# Shaping a minibinder for a CopG domain protein

The target was a ribbon-helix-helix protein CopG domain-containing protein from Acidobacteriota.

Target sequence: MVRIQLDLPDEQVKELDVLMEKTGLTTRKDLFNNALTLFQWAVKAKEAERIIASVDEEGKTAKELVMPALENIRVPTVVTAGRNKGKR

Starting binder sequence: MKIKIKVKGKNKEKFKEFLKKNKRSKAFLVTMTKEDAEELRKGNIKAFEAILDVIDENGEIERFALFFKKQ

Modelled complex:
Amino acid sequence: MVRIQLDLPDEQVKELDVLMEKTGLTTRKDLFNNALTLFQWAVKAKEAERIIASVDEEGKTAKELVMPALENIRVPTVVTAGRNKGKR
Amino acid sequence: MKIKIKVKGKNKEKFKEFLKKNKRSKAFLVTMTKEDAEELRKGNIKAFEAILDVIDENGEIERFALFFKKQ
């Protein structure tokens, strides 16, 4: 087990407490774990070269989530012999 | 314009259960290809696939492949 300590501005700590109240999460550890789960999900989506979007039930609009940290993710290049894209 | 949503794959009954629990949702947070997103924005696409992940309290993911089709 490794302890992680963060120095946060007082106003940001108050915002975390508001989030905990709204979500029913009872510890800051639980809040962190939930936030990390969401971010890891987003990272995996970007690694798969997909966009993250909110699509309404009627399918009329898609609102894309854009975050600088997610746009920095480098997609692994798969080197596959036998693909013909290199013939030219 | 009306869009029909179909669930692809084996978990249609689980998706129906999810919708009952989340009937207040007006939108889905999904992933989709960049190409389909661009074509949808342009109005060029009649149908597209999107992945909806439902994350439970343990962090486990139930994945639904949704098919949106313009009617």
């Amino acid at each position: 087990m490794v302890r992680i300590q963060l120095d946060l501005p007082d106003e940001q700590v108050k915002e975390l407490d508001v989030l905990m109240e709204k979500t029913g999460l009872t510890t800051r550890k639980d809040l962190f774990n939930n936030a990390l789960t969401l971010f890891q999900w987003a990272v995996k989506a970007k690694e798969a070269e997909r966009i993250i979007a909110s699509v309404d039930e009627e399918g009329k609009t898609a609102k894309e989530l854009v975050m600088p940290a997610l746009e920095n993710i480098r997609v692994p290049t798969v080197v596959t012999a036998g693909r013909n894209k290199g013939k030219r | 314009m009306k869009i029909k949503i179909k669930v692809k794959g084996k978990n249609k009954e689980k998706f129906k259960e999810f919708l009952k629990k989340n009937k207040r949702s007006k939108a889905f947070l999904v992933t989709m290809t960049k190409e389909d997103a661009e074509e949808l924005r342009k109005g060029n696409i009649k149908a597209f696939e999107a992945i909806l992940d439902v994350i439970d309290e343990n962090g486990e993911i139930e994945r639904f492949a949704l098919f949106f089709k313009k009617q």

Every structure and every verdict on binding below came from prediction, not measurement.

## 1. M1G, A27S, M32I and T33A

In the starting binder, Met32 lay against target Ile51, and their backbones were hydrogen-bonded. Met1 only brushed target Gly59 and Lys60, Ala27 target Ser54 to Glu57, and Thr33 target Arg50 and Ile51. The four substitutions were predicted to stabilize the complex, and this variant became the working design.

Ile32 kept the backbone bond without the packing, while binder Lys34 traded its contact with target Ile51 for a backbone bond to target Glu49. Longer backbone pairing may explain the gain, although no single substitution could be credited.

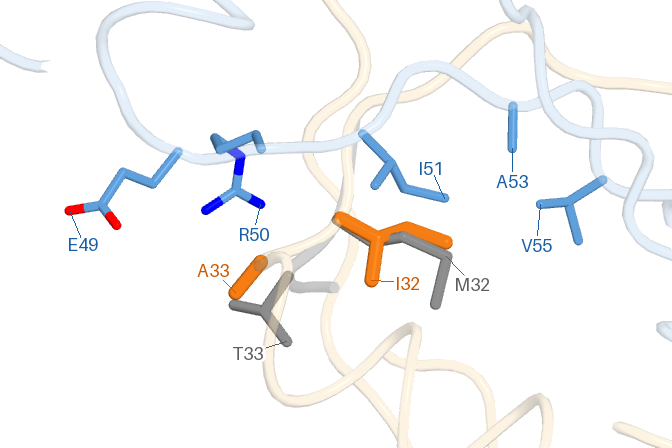
M32I and T33A near target Glu49, Arg50 and Ile51, with old side chains in gray, new ones in orange and target residues in blue. These views use one predicted model apiece and draw its polar contacts as dashes; only those that persist from model to model count as bonds in the text.

## 2. S27D, A33T, L52I and E57N

Binder Ser27 skimmed target Ser54 to Glu57, and Ala33 skimmed target Glu49 and Arg50; binder Leu52 and Glu57 had no lasting partners. The variant was disfavored by the calculation and set aside.

Asp27 hydrogen-bonded to target Ser54 and pressed against Val55 and Asp56, but binder Lys34 lost its bond to target Glu49, and binder Leu29 left target Ile52. Those losses, or a carboxylate placed beside acidic target residues, may have outweighed the new contacts.

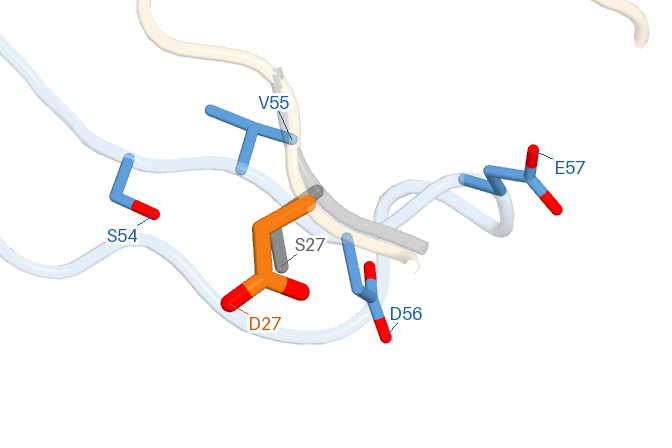
S27D beside target Ser54, Val55, Asp56 and Glu57.

## 3. E49D and D53A

Binder Asp53 rested against target Trp41 and hydrogen-bonded to it, while binder Glu49 just reached target Arg50. Shortening both was expected to hurt severely, and the variant was dropped.

No reliable binding geometry emerged. An alanine side chain cannot accept a hydrogen bond from the indole ring, making D53A the likelier cause, but it was never tested alone.

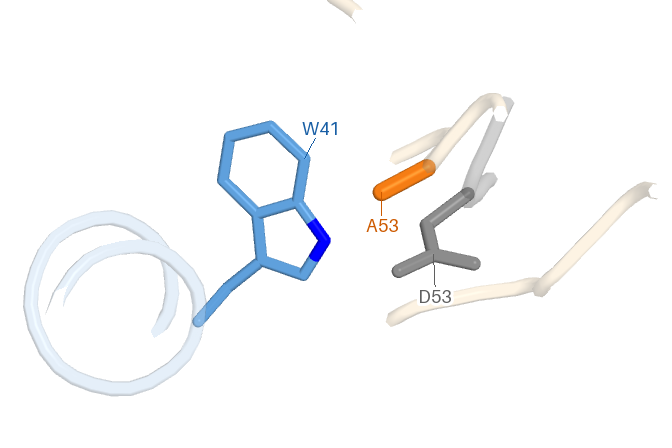
D53A beside target Trp41.

## 4. I5P and N11K

Both positions lay in binder loops, where Ile5 leaned on target Glu57 and Asn11 made no sustained contact. The calculation favored the pair, which entered the working design.

Pro5 only grazed Glu57, and binder Ile3 left target Gly59. However, binder Ile32, Ile55 and Phe68 gained packing against target Ile51, Thr37 and Gly59, respectively. A stiffer loop might have seated the binder better, though a contribution from Lys11 could not be excluded.

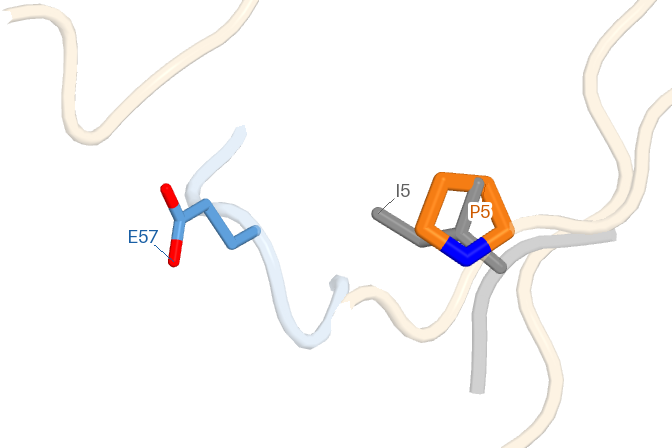
I5P beside target Glu57.

## 5. K34Y

Lys34, in the binder's second helix, held target Glu49 through a backbone hydrogen bond. Tyrosine left the predicted stability about the same and was not retained.

Tyr34 kept that bond, added another to target Lys46 and lay across target Glu49, Arg50 and Ile51. The backbone bond common to both residues may have been what mattered, since the extra contacts brought no evident benefit.

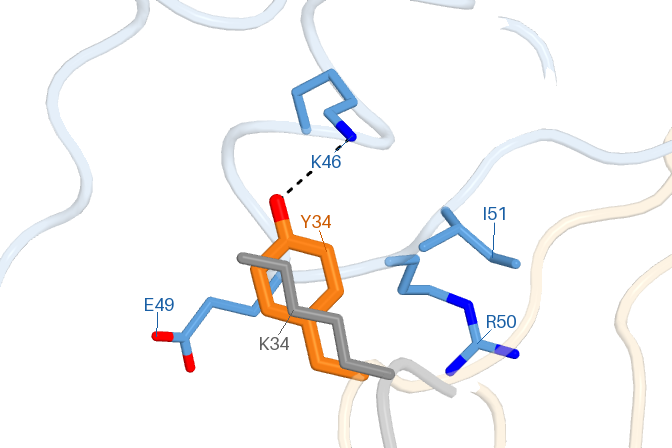
K34Y with target Lys46, Glu49, Arg50 and Ile51.

## 6. S25P

Ser25, in the loop before the binder's first strand, made glancing contact with target Glu57. Proline was expected to help and was carried forward.

The contacts were unchanged and did not explain the gain. Because proline restricts the backbone, it may have preorganized the neighboring strand for pairing with the target.

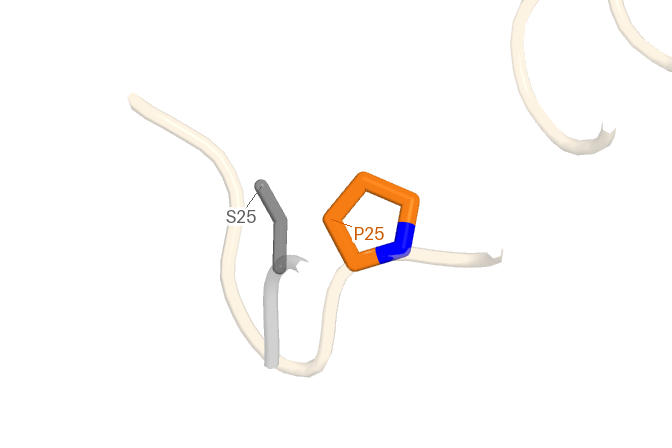
S25P, with no target residue near enough to draw.

## 7. F48L, I51F, I55V and F68V

On the binder's second and third strands, Ile51 met target Arg50, Ile55 met target Thr37 and Trp41, and Phe68 covered target Val55, Glu57 and Gly59. Binder Phe48 brushed Val55 and Gly59. The combination was predicted to destabilize the complex, so the working design stood.

Phe51 still met Arg50, but Leu48 lost touch, and Val55 and Val68 of the binder kept only faint contacts. The smaller side chains probably left the target less well covered, despite new packing by binder Ile3 and Lys34.

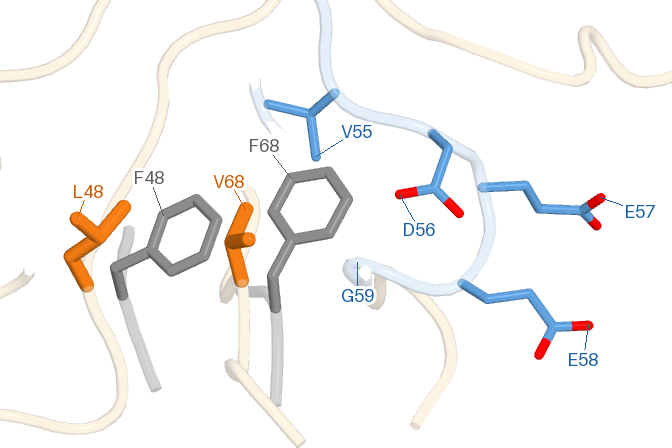
F68V and F48L facing target Val55 through Gly59.

## 8. K26I

The backbone of binder loop residue Lys26 was hydrogen-bonded to that of target Glu57. Isoleucine was expected to hurt and was not adopted.

The bond survived, so the contacts offered no explanation. Removing a positive charge near the target's acidic Asp56, Glu57 and Glu58 may have cost some longer-range attraction.

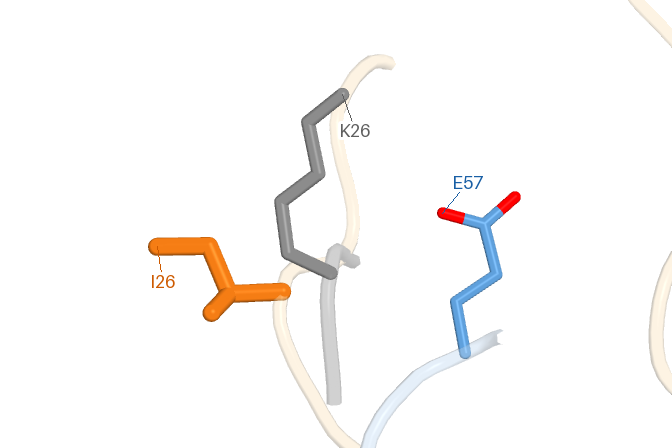
K26I beside target Glu57.

## 9. V30M and K70R

Val30, on the binder's first strand, paired with the backbone of target Ala53 and nestled against target Val55. Binder Lys70 grazed target Glu58 to Lys60. The calculation disfavored this variant, and it was discarded.

Met30 kept valine's contacts, Arg70 bonded to the backbone of target Lys60, and binder Phe68 reached target Glu58. Nothing in these contacts explained the decline, though flexible methionine may have supported the strand less well than β-branched valine.

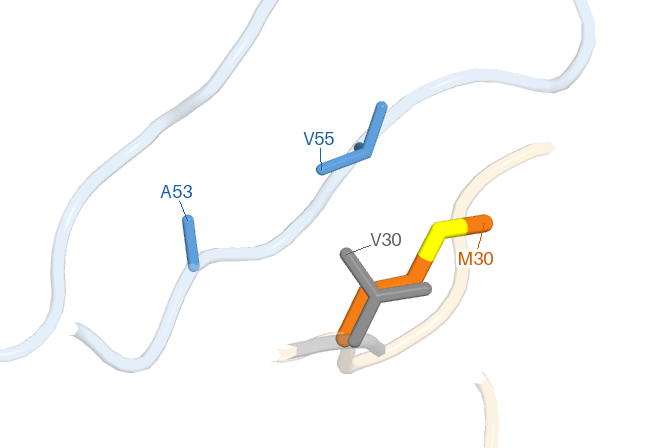
V30M against target Ala53 and Val55.

## 10. I3V and F48Y

Binder Ile3 had no persistent partner, and Phe48 lightly touched target Val55 and Gly59. The substitutions were expected neither to help nor to hurt, and the working design was kept.

Tyr48 settled against Gly59 and bonded to its backbone, and binder Phe68 gained target Glu58, but binder Ile51 left target Arg50. The gains and the loss may have offset each other.

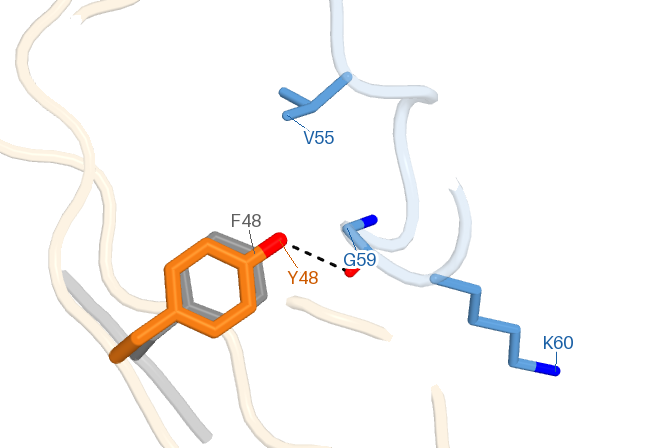
F48Y near target Val55, Gly59 and Lys60.

## 11. T31S, I32M, L66R and F68I

Binder Thr31 sat against target Trp41 and Arg50, hydrogen-bonding to the latter, and Ile32 paired with and leaned on target Ile51. Binder Phe68 covered target Val55, Glu57 and Gly59, while Leu66 had no regular contact. The variant was predicted to destabilize the complex greatly and was rejected.

The binder could no longer be placed with confidence. Losing the threonine methyl group and the aromatic ring may have loosened the interface, or Arg66 may have disturbed the fold; the effects could not be separated.

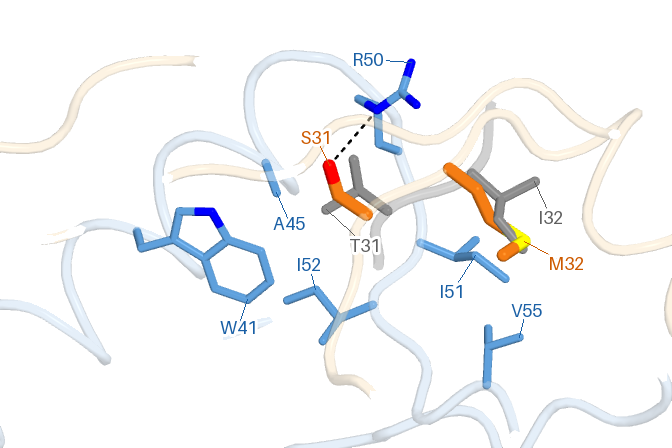
T31S and I32M near target Trp41, Arg50, Ile51 and Ile52.

## 12. L29V

Leu29, on the binder's first strand, lay against target Trp41 and Ile52. The calculation was essentially indifferent to valine, and leucine stayed.

Val29 contacted target Ser54 instead. Leucine's particular contacts thus seemed dispensable, perhaps because valine's preference for strands compensated for its shorter reach.

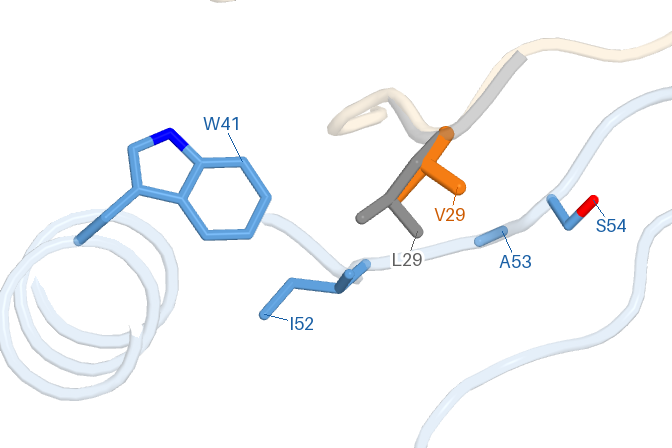
L29V with target Trp41, Ile52, Ala53 and Ser54.

## 13. P5I and I32M

Binder Pro5 grazed target Glu57, and Ile32 engaged target Ile51 through both backbone bonding and packing. Restoring the starting residues was expected to hurt, so Pro5 and Ile32 remained.

Met32 kept only the backbone bond. Binder Lys34 gave up its bond to target Glu49 for contact with Ile51, reversing the switch seen in variant 1. Binder Val30 and Phe68 also lost target Val55 and Gly59, respectively, although Leu40 gained target Ala62. The pair probably influenced how the whole strand was seated.

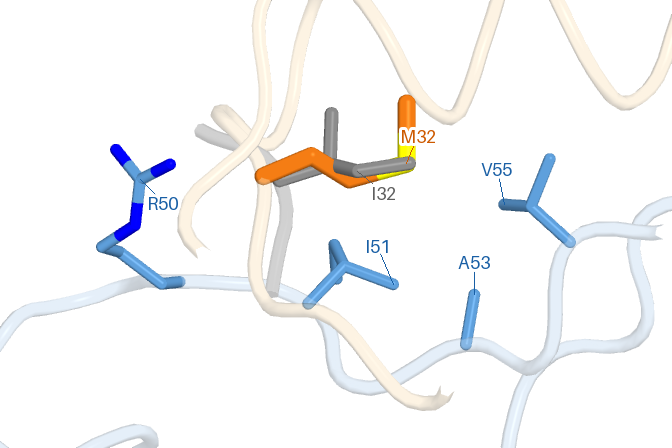
I32M near target Arg50, Ile51, Ala53 and Val55.

## 14. L29F

Binder Leu29, in contact with target Trp41 and Ile52, was this time replaced by phenylalanine. The substitution was disfavored by the calculation and left behind.

Phe29 kept both partners and added target Ala53 and Ser54, but binder Ile55 came away from target Thr37. Since the smaller valine had been tolerated, the ring's bulk probably displaced neighboring packing.

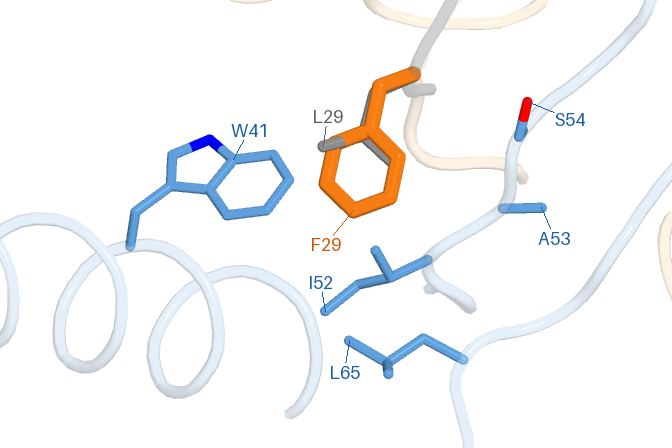
L29F among target Trp41, Ile52, Ala53, Ser54 and Leu65.

## 15. I61W

Ile61, on the binder's third strand, made only marginal contact with target Trp41. Tryptophan was predicted to destabilize the complex sharply and was not kept.

No dependable model of the complex resulted. This substitution alone was responsible, perhaps because the large indole crowded Trp41 or disrupted the binder's own packing.

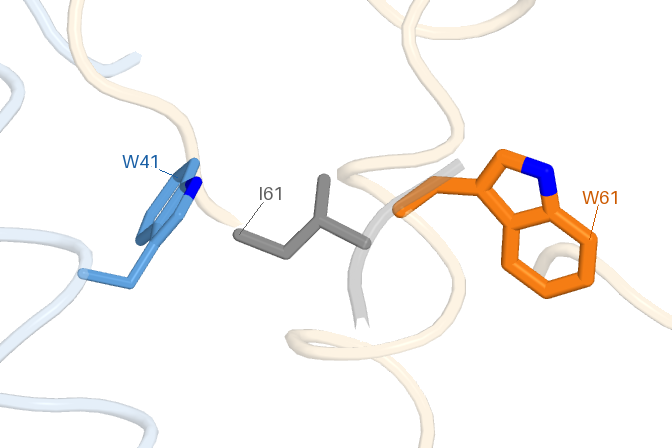
I61W near target Trp41, with the variant superposed on the earlier design's pose.

## 16. T31R, I32M, F48Y and F68H

Binder Thr31 engaged target Trp41 and Arg50, and Ile32 engaged target Ile51. Binder Phe68 spanned target Val55, Glu57 and Gly59, a patch that Phe48 skirted. The calculation strongly disfavored the variant, leaving the working design unchanged.

The bound arrangement was too uncertain to assign contacts. Arginine may have been too large for threonine's site, and histidine too polar to replace phenylalanine. Variant 11 had also altered positions 31, 32 and 68, which cast suspicion on that group without singling out a member.

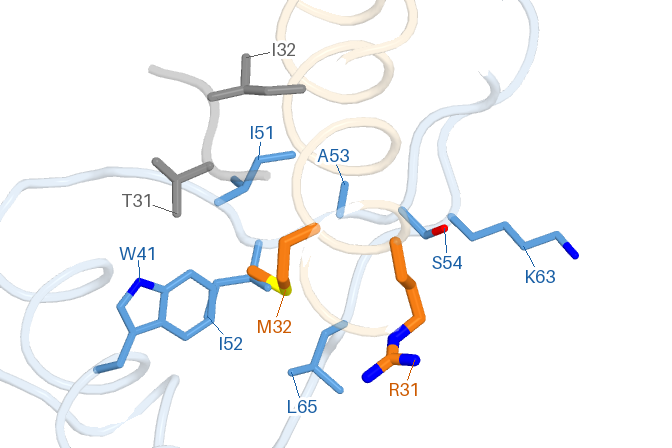
T31R and I32M near target Trp41, Ile51 and Ile52, with the variant superposed on the earlier design's pose.

## 17. I3V

Ile3, in the binder's N-terminal loop, had no consistent contact with the target. Valine made no appreciable difference to the predicted stability and was not taken up.

Val3 likewise found no partner, so the deleted methylene group had probably contributed little to the interface.

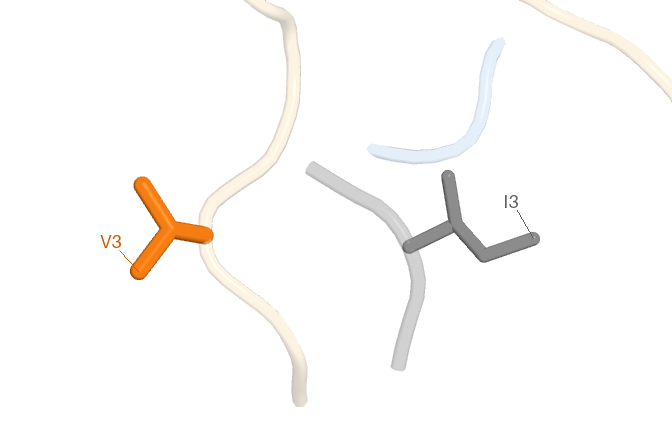
I3V, with the old binder superposed on the new pose and no target residue near enough to draw.

## The final design and the target's preferences

Variant 6 was the best design overall, carrying M1G, I5P, N11K, S25P, A27S, M32I and T33A. It was predicted to form a far more stable complex than the starting binder, and its interface was modelled with confidence.

Final binder sequence: GKIKPKVKGKKKEKFKEFLKKNKRPKSFLVTIAKEDAEELRKGNIKAFEAILDVIDENGEIERFALFFKKQ

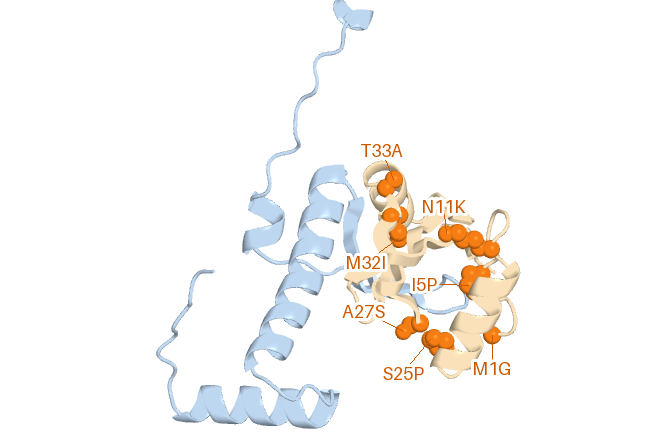
The final complex, with the target in pale blue, the binder in pale orange and side chains that differ from the start as orange spheres.

The predictions favored a binder strand paired along the target segment from Glu49 to Glu57. Binder Lys26, Phe28, Val30, Ile32 and Lys34 formed backbone hydrogen bonds with target Glu57, Val55, Ala53, Ile51 and Glu49, respectively. Proline at 25 was preferred to serine, and lysine at 26 to isoleucine. The β-branched residues at 30 to 32 and proline at 5 also appeared suitable, though that evidence came from combined substitutions.

Around target Trp41, the favored arrangement comprised a compact hydrogen-bonding residue at binder position 31, a modest aliphatic residue at 29, a hydrogen-bond acceptor at 53, and isoleucines at 55 and 61. Binder Phe68 supplied a broad nonpolar face for target Val55 and the following loop. Binder Arg41 formed a salt bridge with target Glu64, but its importance was untested.

The predictions argued against large rings at binder positions 29 and 61 and, less directly, against an acid at 27 or trimming the side chains at 53, 55 and 68. Extra side-chain contacts often brought no predicted gain, whereas the favored substitutions seemed to steady the existing strand pairing.